A tryptophan flanked by charged side chains marks the site considered here, on a DUF309 domain-containing protein from Bacillaceae. The binder is a 68-residue minibinder. All structures and binding outcomes described are computational predictions, and none comes from an assay.

Target: MYDEAYIEYLTNLLGTRDYFECHEILEEHWKKELPLDRHSIWVAFIQLAVSLYHQRRGNMKGALRLITKSIHKFHLHENKIEHYGLDKEKLLQLLDTLKLKIENQQPYQSIFLPIKDQKLIKLVKAKCQQLNCTFHGTSNLSDEYLVHKHIMRHRK

Starting binder: RRRRRRRLSPEERRALLAFVKAMLEEHLAAGAADDDLFTPEEIEAVRAAEPDGFDEDLVLRVYDRLMH

Computed backbone of the complex, before any changes:
């Protein structure tokens, strides 16, 4: 059984590609329990989304900082990754590859998470359909740039 | 538009400050590539902050920088 916030996070991470929304959703979820757990796996997922947010806007220093922290936290929870419906080995390799791309200043490309649980795939696909986006759709950089600039100008 | 936070309960204030203090010290100890993310004045203000009377706007700004 997956938390609704996690399904919504994945929908935005992999469908809408709205990484700012990803962080808003999971940060709100993570804050529901006090005291705040700075080592939570939720923080690892948040930091992944924030790293992609920075990479896409050209802030490679911020992107590297966040992906590095995210990888560390996924390793702290290595034995729990498959509880989140993900293939552990493929996820950790994906994250290492992303970090190398950021270190080498390679251009942003949409990532594809290794979701192993078909029930989770169905839930995320249903949400993507509701939002008129494609599960694991590739980003049109021009469209994502325009959306990103619009969102940044309206963050008031 | 970022949603404006409601006033924090005393429990939420204590949790926020404790998190920010711990996270800031971890960040400073790591010597990360973003070493100058905070001014000395910001660091000292967070270190000196007390749970019952701290500048929420300052601590939230440090929180945002640490998390984002």
């Amino acid at each position: 059984m997956y938390d609704e916030a996690y399904i919504e996070y994945l929908t935005n991470l992999l469908g809408t590609r709205d990484y700012f929304e990803c962080h808003e959703i999971l940060e709100e979820h993570w804050k529901k329990e006090l005291p705040l757990d700075r080592h939570s796996i939720w923080v690892a997922f948040i930091q992944l989304a924030v790293s992609l947010y920075h990479q896409r806007r050209g802030n490679m220093k911020g992107a590297l900082r966040l992906i590095t922290k995210s990888i560390h936290k996924f390793h702290l929870h290595e034995n729990k990754i498959e509880h989140y419906g993900l293939d552990k080995e493929k996820l950790l390799q994906l994250l290492d590859t992303l970090k190398l791309k950021i270190e080498n200043q390679q251009p942003y490309q949409s990532i594809f998470l290794p979701i192993k649980d078909q029930k989770l795939i169905k839930l995320v696909k249903a949400k993507c359909q509701q939002l008129n986006c494609t599960f694991h759709g590739t980003s049109n950089l021009s469209d994502e740039y325009l959306v990103h600039k619009h969102i940044m100008r309206h963050r008031k | 538009r970022r949603r404006r936070r409601r006033r924090l309960s005393p429990e939420e204030r204590r949790a926020l400050l404790a998190f920010v203090k711990a996270m800031l010290e971890e960040h400073l100890a790591a010597g990360a590539a973003d070493d100058d993310l905070f001014t000395p004045e910001e660091i000292e203000a967070v270190r000196a902050a007390e749970p019952d009377g701290f500048d929420e706007d300052l601590v939230l700004r440090v929180y945002d920088r640490l998390m984002h």

The site comprises helical residues, including that tryptophan, Trp30, and a loop bearing Leu34, Leu36 and Arg38. Each mutant is built on the current lead, initially the starting binder, and compared with it.

In E26D/Y63P, the binder gives up Glu26, salt-bridged to target Arg38, and Tyr63, which hydrogen-bonds to target Glu27 and rests against Trp30 and Lys31. Predicted binding is far weaker, and no reliable complex emerges. Proline removes the ring and probably disrupts helix 3, although the shorter acid may also contribute.

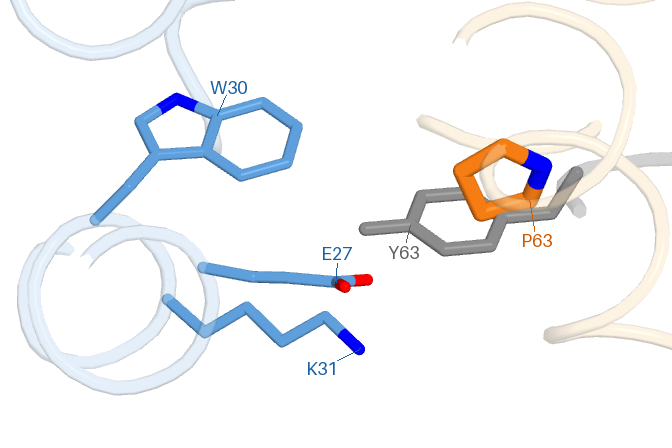
Y63P beside target Glu27, Trp30 and Lys31, with the old side chain gray, the new one orange and target residues blue. Here and below, any dashes link polar atoms that lie close in one sampled model; the text counts only contacts that most of the models share.

R1E/H68M alters both ends of the binder. Arg1 has no stable partner, while His68 hydrogen-bonds to target His23 and Glu27. This mutant scores above the starting binder and becomes the current lead. Glu1 stays free, whereas Met68 lies against target Phe20, His23, Val50 and Tyr53, keeping a backbone hydrogen bond to His54. A flexible, nonpolar chain plausibly suits this largely aromatic patch, though neither substitution is tested alone.

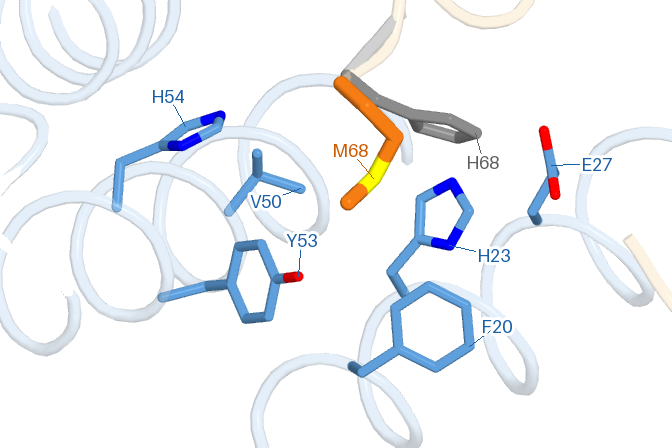
H68M with target Phe20, His23, Glu27, Val50, Tyr53 and His54.

L58A/M68R replaces the binder's Leu58, which makes no lasting target contact, and Met68 in that patch. The pair is predicted to be harmful. Arg68 retains only target His23 and His54, the binder shifts, and its Tyr63 leaves target Lys31. A charge probably fits the patch poorly, but Ala58 might also loosen the fold.

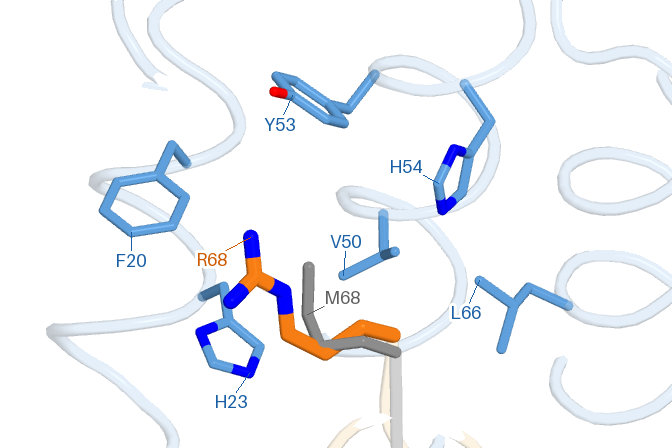
M68R with target Phe20, His23, Val50, Tyr53, His54 and Leu66.

In E11I/E26Q/L37K, the outgoing residues touch target Leu34 (Glu11), pair with Arg38 (Glu26) and graze Arg65 (Leu37). The mutant scores far below the current lead and cannot be placed with confidence. Removing an acid near one arginine while adding a base near another may make the charges less compatible.

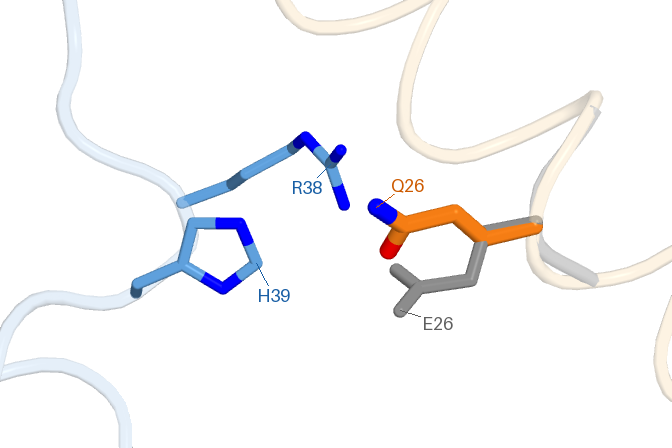
E26Q near target Arg38 and His39, with the mutant overlaid on the earlier design's pose.

R2Y/F19Y/L66T involves binder Arg2, salt-bridged to target Glu24; Phe19, seated on Trp30, Leu36 and Arg38; and Leu66, which brushes Arg65. The combination is expected to hurt. Tyr2 touches target Lys156 instead, while Tyr19 and Thr66 keep their predecessors' partners. The lost salt bridge or the added hydroxyl at position 19 could be responsible.

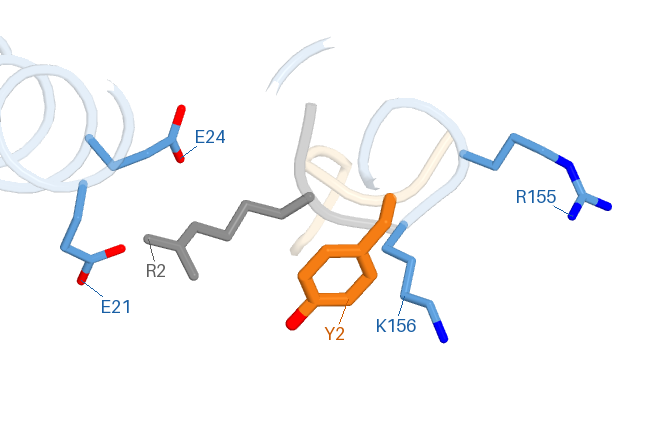
R2Y with target Glu21, Glu24, Arg155 and Lys156.

A22Y/M68L enlarges binder Ala22, which lies against target Arg38, and exchanges Met68 in the aromatic patch. Predicted binding is much weaker, with no dependable pose. Tyrosine may crowd Arg38, or branched leucine may fit where methionine sits less well.

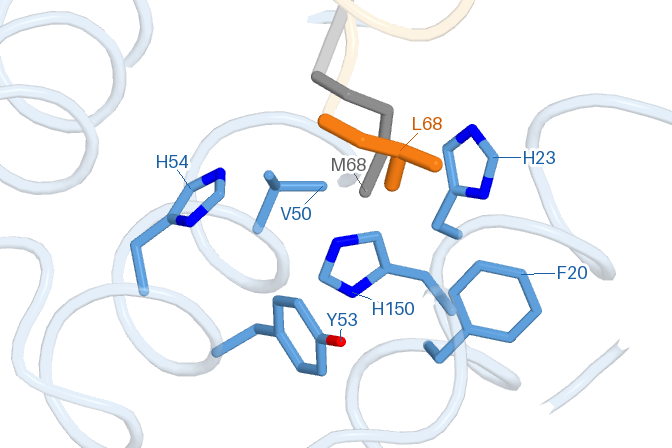
M68L with target Phe20, His23, Val50, Tyr53, His54 and His150.

R2P/E26G/L66D removes the side chains that pair with target Glu24 (Arg2) and Arg38 (Glu26), along with Leu66 at the edge of Arg65. It is predicted to be very harmful. Asp66 gains a salt bridge to target Lys69, but Pro2 and Gly26 find no partners, and binder Met23 and Tyr63 slip off target Arg38 and Lys31, respectively. The new ion pair apparently cannot offset these losses, and glycine may also weaken helix 1.

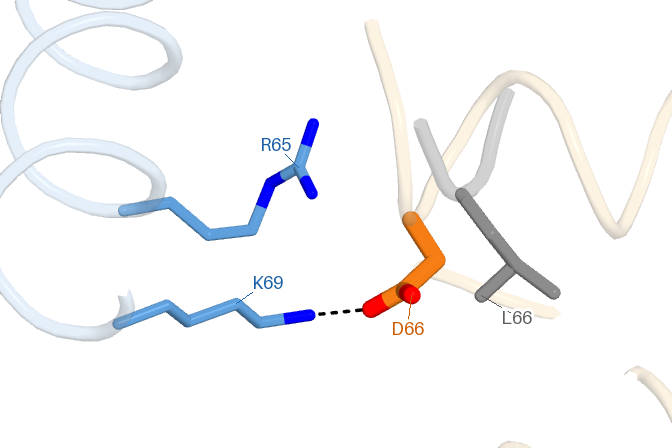
L66D with target Arg65 and Lys69.

L16A shortens a helix 1 leucine that only skims target Leu36. The mutant scores far below the current lead. Ala16 has no persistent target contact, yet so small a loss hardly explains the result. Leu16 may instead support the binder's own packing.

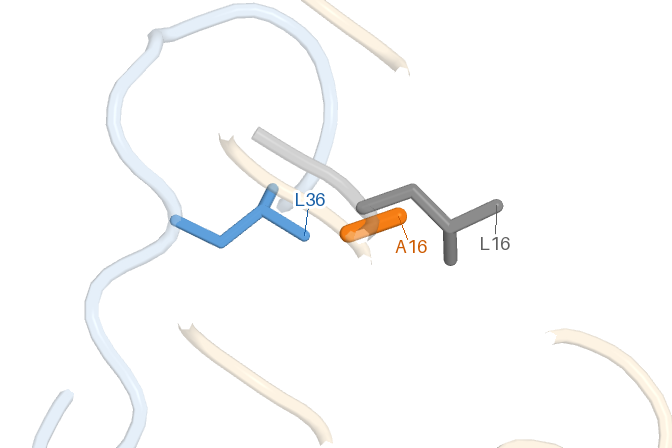
L16A near target Leu36.

E12F replaces a helix 1 glutamate in marginal contact with target Leu34. Predicted binding is stronger, and the substitution is carried forward. Phe12 nestles against target Lys31, Leu34 and Leu36. The ring likely covers the leucines and the hydrocarbon stem of the lysine, a surface ill suited to a carboxylate.

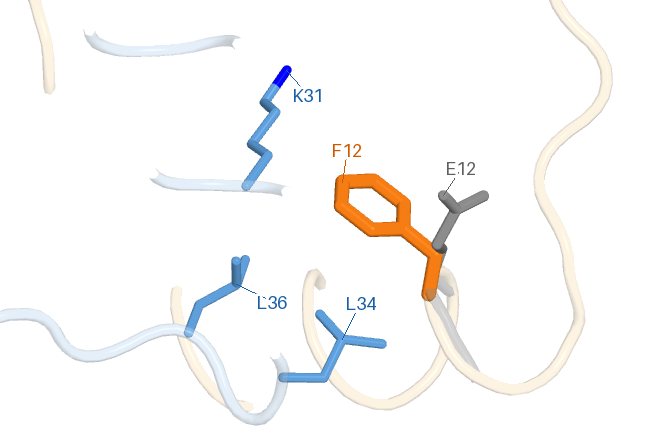
E12F with target Lys31, Leu34 and Leu36.

M23D/E26A/G53D changes binder Met23, now only loosely touching target Arg38 and Gln47; Glu26, the salt-bridge partner of Arg38; and Gly53, in a loop without steady target contact. The set is predicted to be helpful and gives the new current lead. Asp23 lies against target Arg38 and takes over the salt bridge, Ala26 scarcely reaches it, and Asp53 stays free. The acid may be better placed one helical turn earlier, although the three effects are not separated.

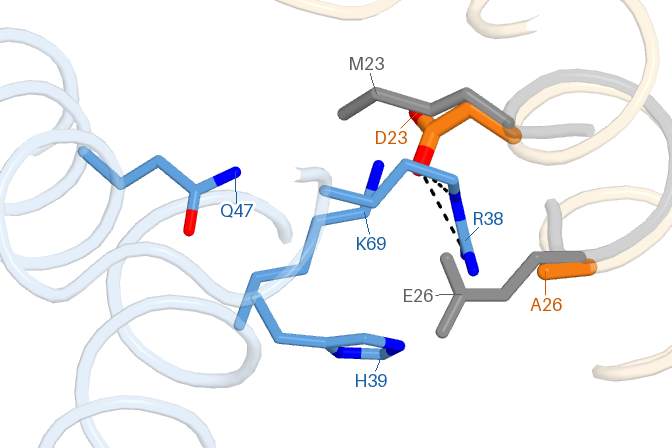
M23D/E26A with target Arg38, His39, Gln47 and Lys69.

R4S affects a residue of the binder's N-terminal tail with no regular partner. It is predicted to be harmless but brings no gain, so it is not retained. Ser4 likewise stays clear of the target.

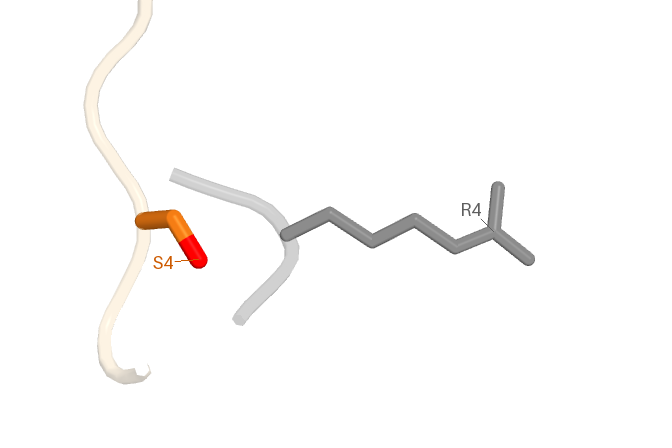
R4S, with the old binder overlaid on the new pose and no target residue near enough to draw.

R5Y exchanges the adjacent arginine, also unengaged in the current lead. Predicted binding is essentially unchanged, and Arg5 stays. The tyrosine finds no surface to settle on, suggesting that this position matters little.

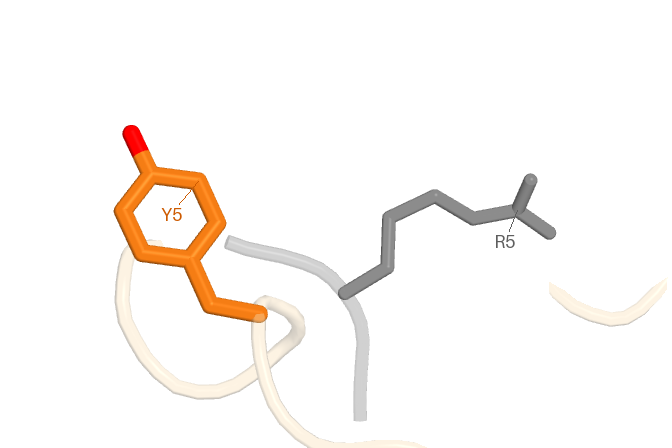
R5Y, with no target residue close enough to show.

R5Y/E50P combines that substitution with one at loop residue Glu50, and neither original side chain holds onto the target. The mutant scores level with the current lead and is set aside. Both new residues remain unengaged, and binder Arg4 approaches the like-charged target Arg155 at no evident cost.

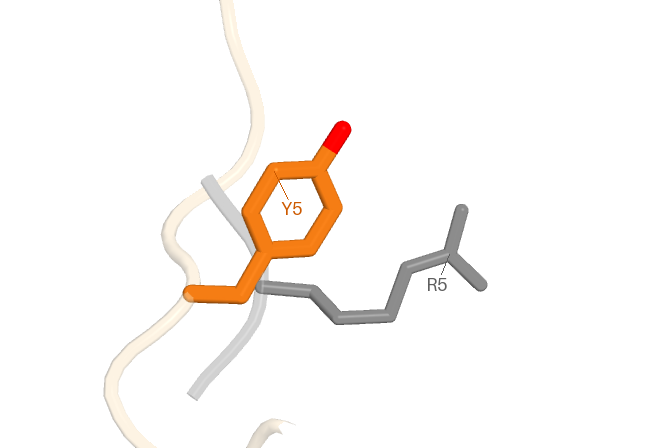
R5Y in the double mutant, with no target residue within drawing range.

L16A/F19M alters binder Leu16, at the fringe of target Leu36, and Phe19, which spans Trp30, Leu36 and Arg38. The pair is expected to hurt greatly and yields no credible pose. L16A is already damaging alone in an earlier lead, so the effect of methionine cannot be judged.

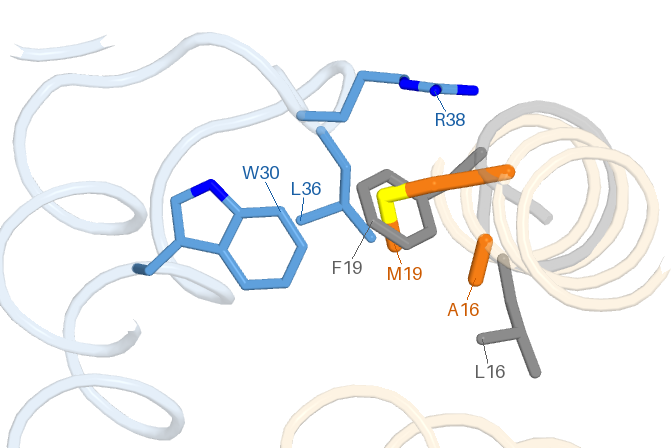
L16A/F19M with target Trp30, Leu36 and Arg38.

R6W/F19W replaces binder Arg6, near the like-charged target Lys31, and Phe19 at the same seat. Predicted binding is about the same, and the current lead stands. Trp6 rests on target Lys31 and Trp19 keeps the phenylalanine's partners. Binder Leu66 gains a backbone hydrogen bond to target Lys69 and Met67 reaches Val43, but Tyr63 loses Lys31. Position 19 seems to accommodate a larger ring, though gains and losses may cancel.

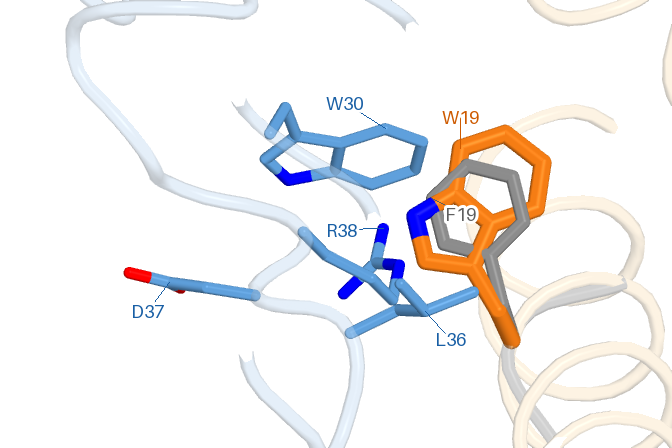
F19W with target Trp30, Leu36, Asp37 and Arg38.

A15L enlarges a helix 1 alanine lying against target Leu34. It is predicted to be strongly harmful. Leu15 touches target Leu34 and Pro35, and binder Met68 picks up His150, but binder Asp23 no longer lies snugly against Arg38. The extra bulk probably pushes the helix away from the target loop.

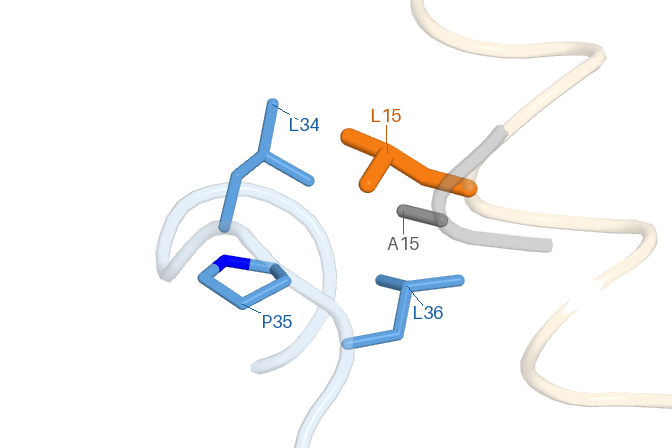
A15L with target Leu34, Pro35 and Leu36.

L16F/F19L swaps the side chains of binder Leu16, just touching target Leu36, and Phe19, on Trp30, Leu36 and Arg38. The mutant scores far below the current lead. Phe16 presses on target Leu36, Leu19 keeps the ring's partners, and binder Leu66 and Met67 again reach target Lys69 and Val43. Binder Ala15, however, loses Leu34. Phe16 may displace the helix, or leucine may cover the tryptophan less well than a ring does.

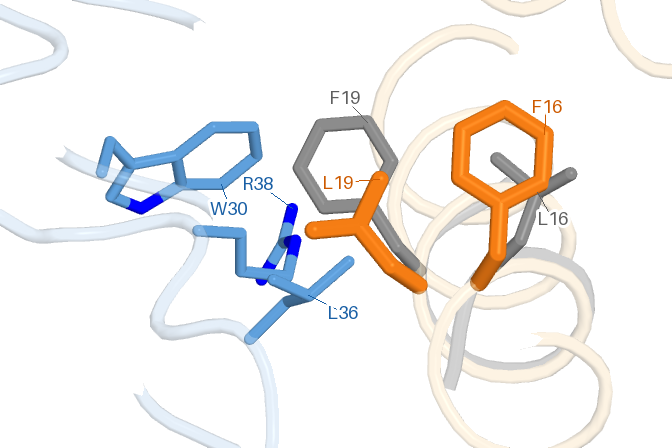
L16F/F19L with target Trp30, Leu36 and Arg38.

The best design overall therefore carries R1E/E12F/M23D/E26A/G53D/H68M. It has a confidently modelled interface and far stronger predicted binding than the starting binder.

Final binder: ERRRRRRLSPEFRRALLAFVKADLEAHLAAGAADDDLFTPEEIEAVRAAEPDDFDEDLVLRVYDRLMM

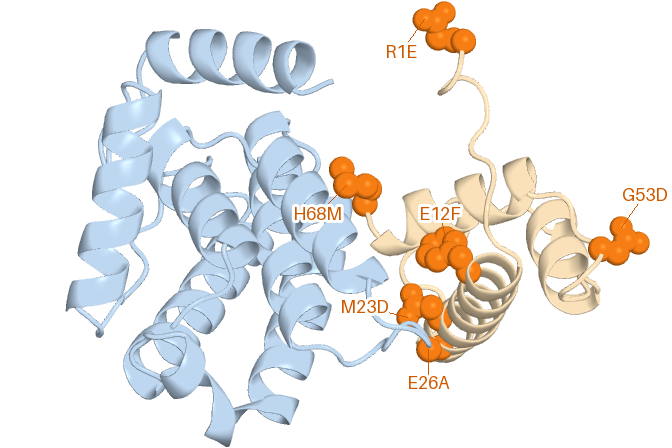
The whole final complex, with the target pale blue, the binder pale orange and side chains that differ from the start as orange spheres.

For this target, the predictions favor a binder helix fitted closely to the Leu34–Arg38 loop. That helix presents phenylalanine at position 12 over target Lys31, Leu34 and Leu36, a small residue at 15, and leucine at 16. It appears to need phenylalanine or tryptophan at 19 against target Trp30, and an acid for Arg38, supplied by Asp23 in the best design. Further along the binder, Tyr63 and Met67 cover target Trp30, with Tyr63 also hydrogen-bonding to Glu27, and Met68 occupies the patch around target Phe20, Val50 and Tyr53. Binder positions 4, 5 and 50 look permissive.

The clearest changes to avoid are added bulk at binder position 15 and truncation at 16. On the weaker evidence of combined substitutions, the predictions also disfavor a large residue at 22, proline at 63, arginine or leucine at 68, and leaving target Arg38 without an acidic partner.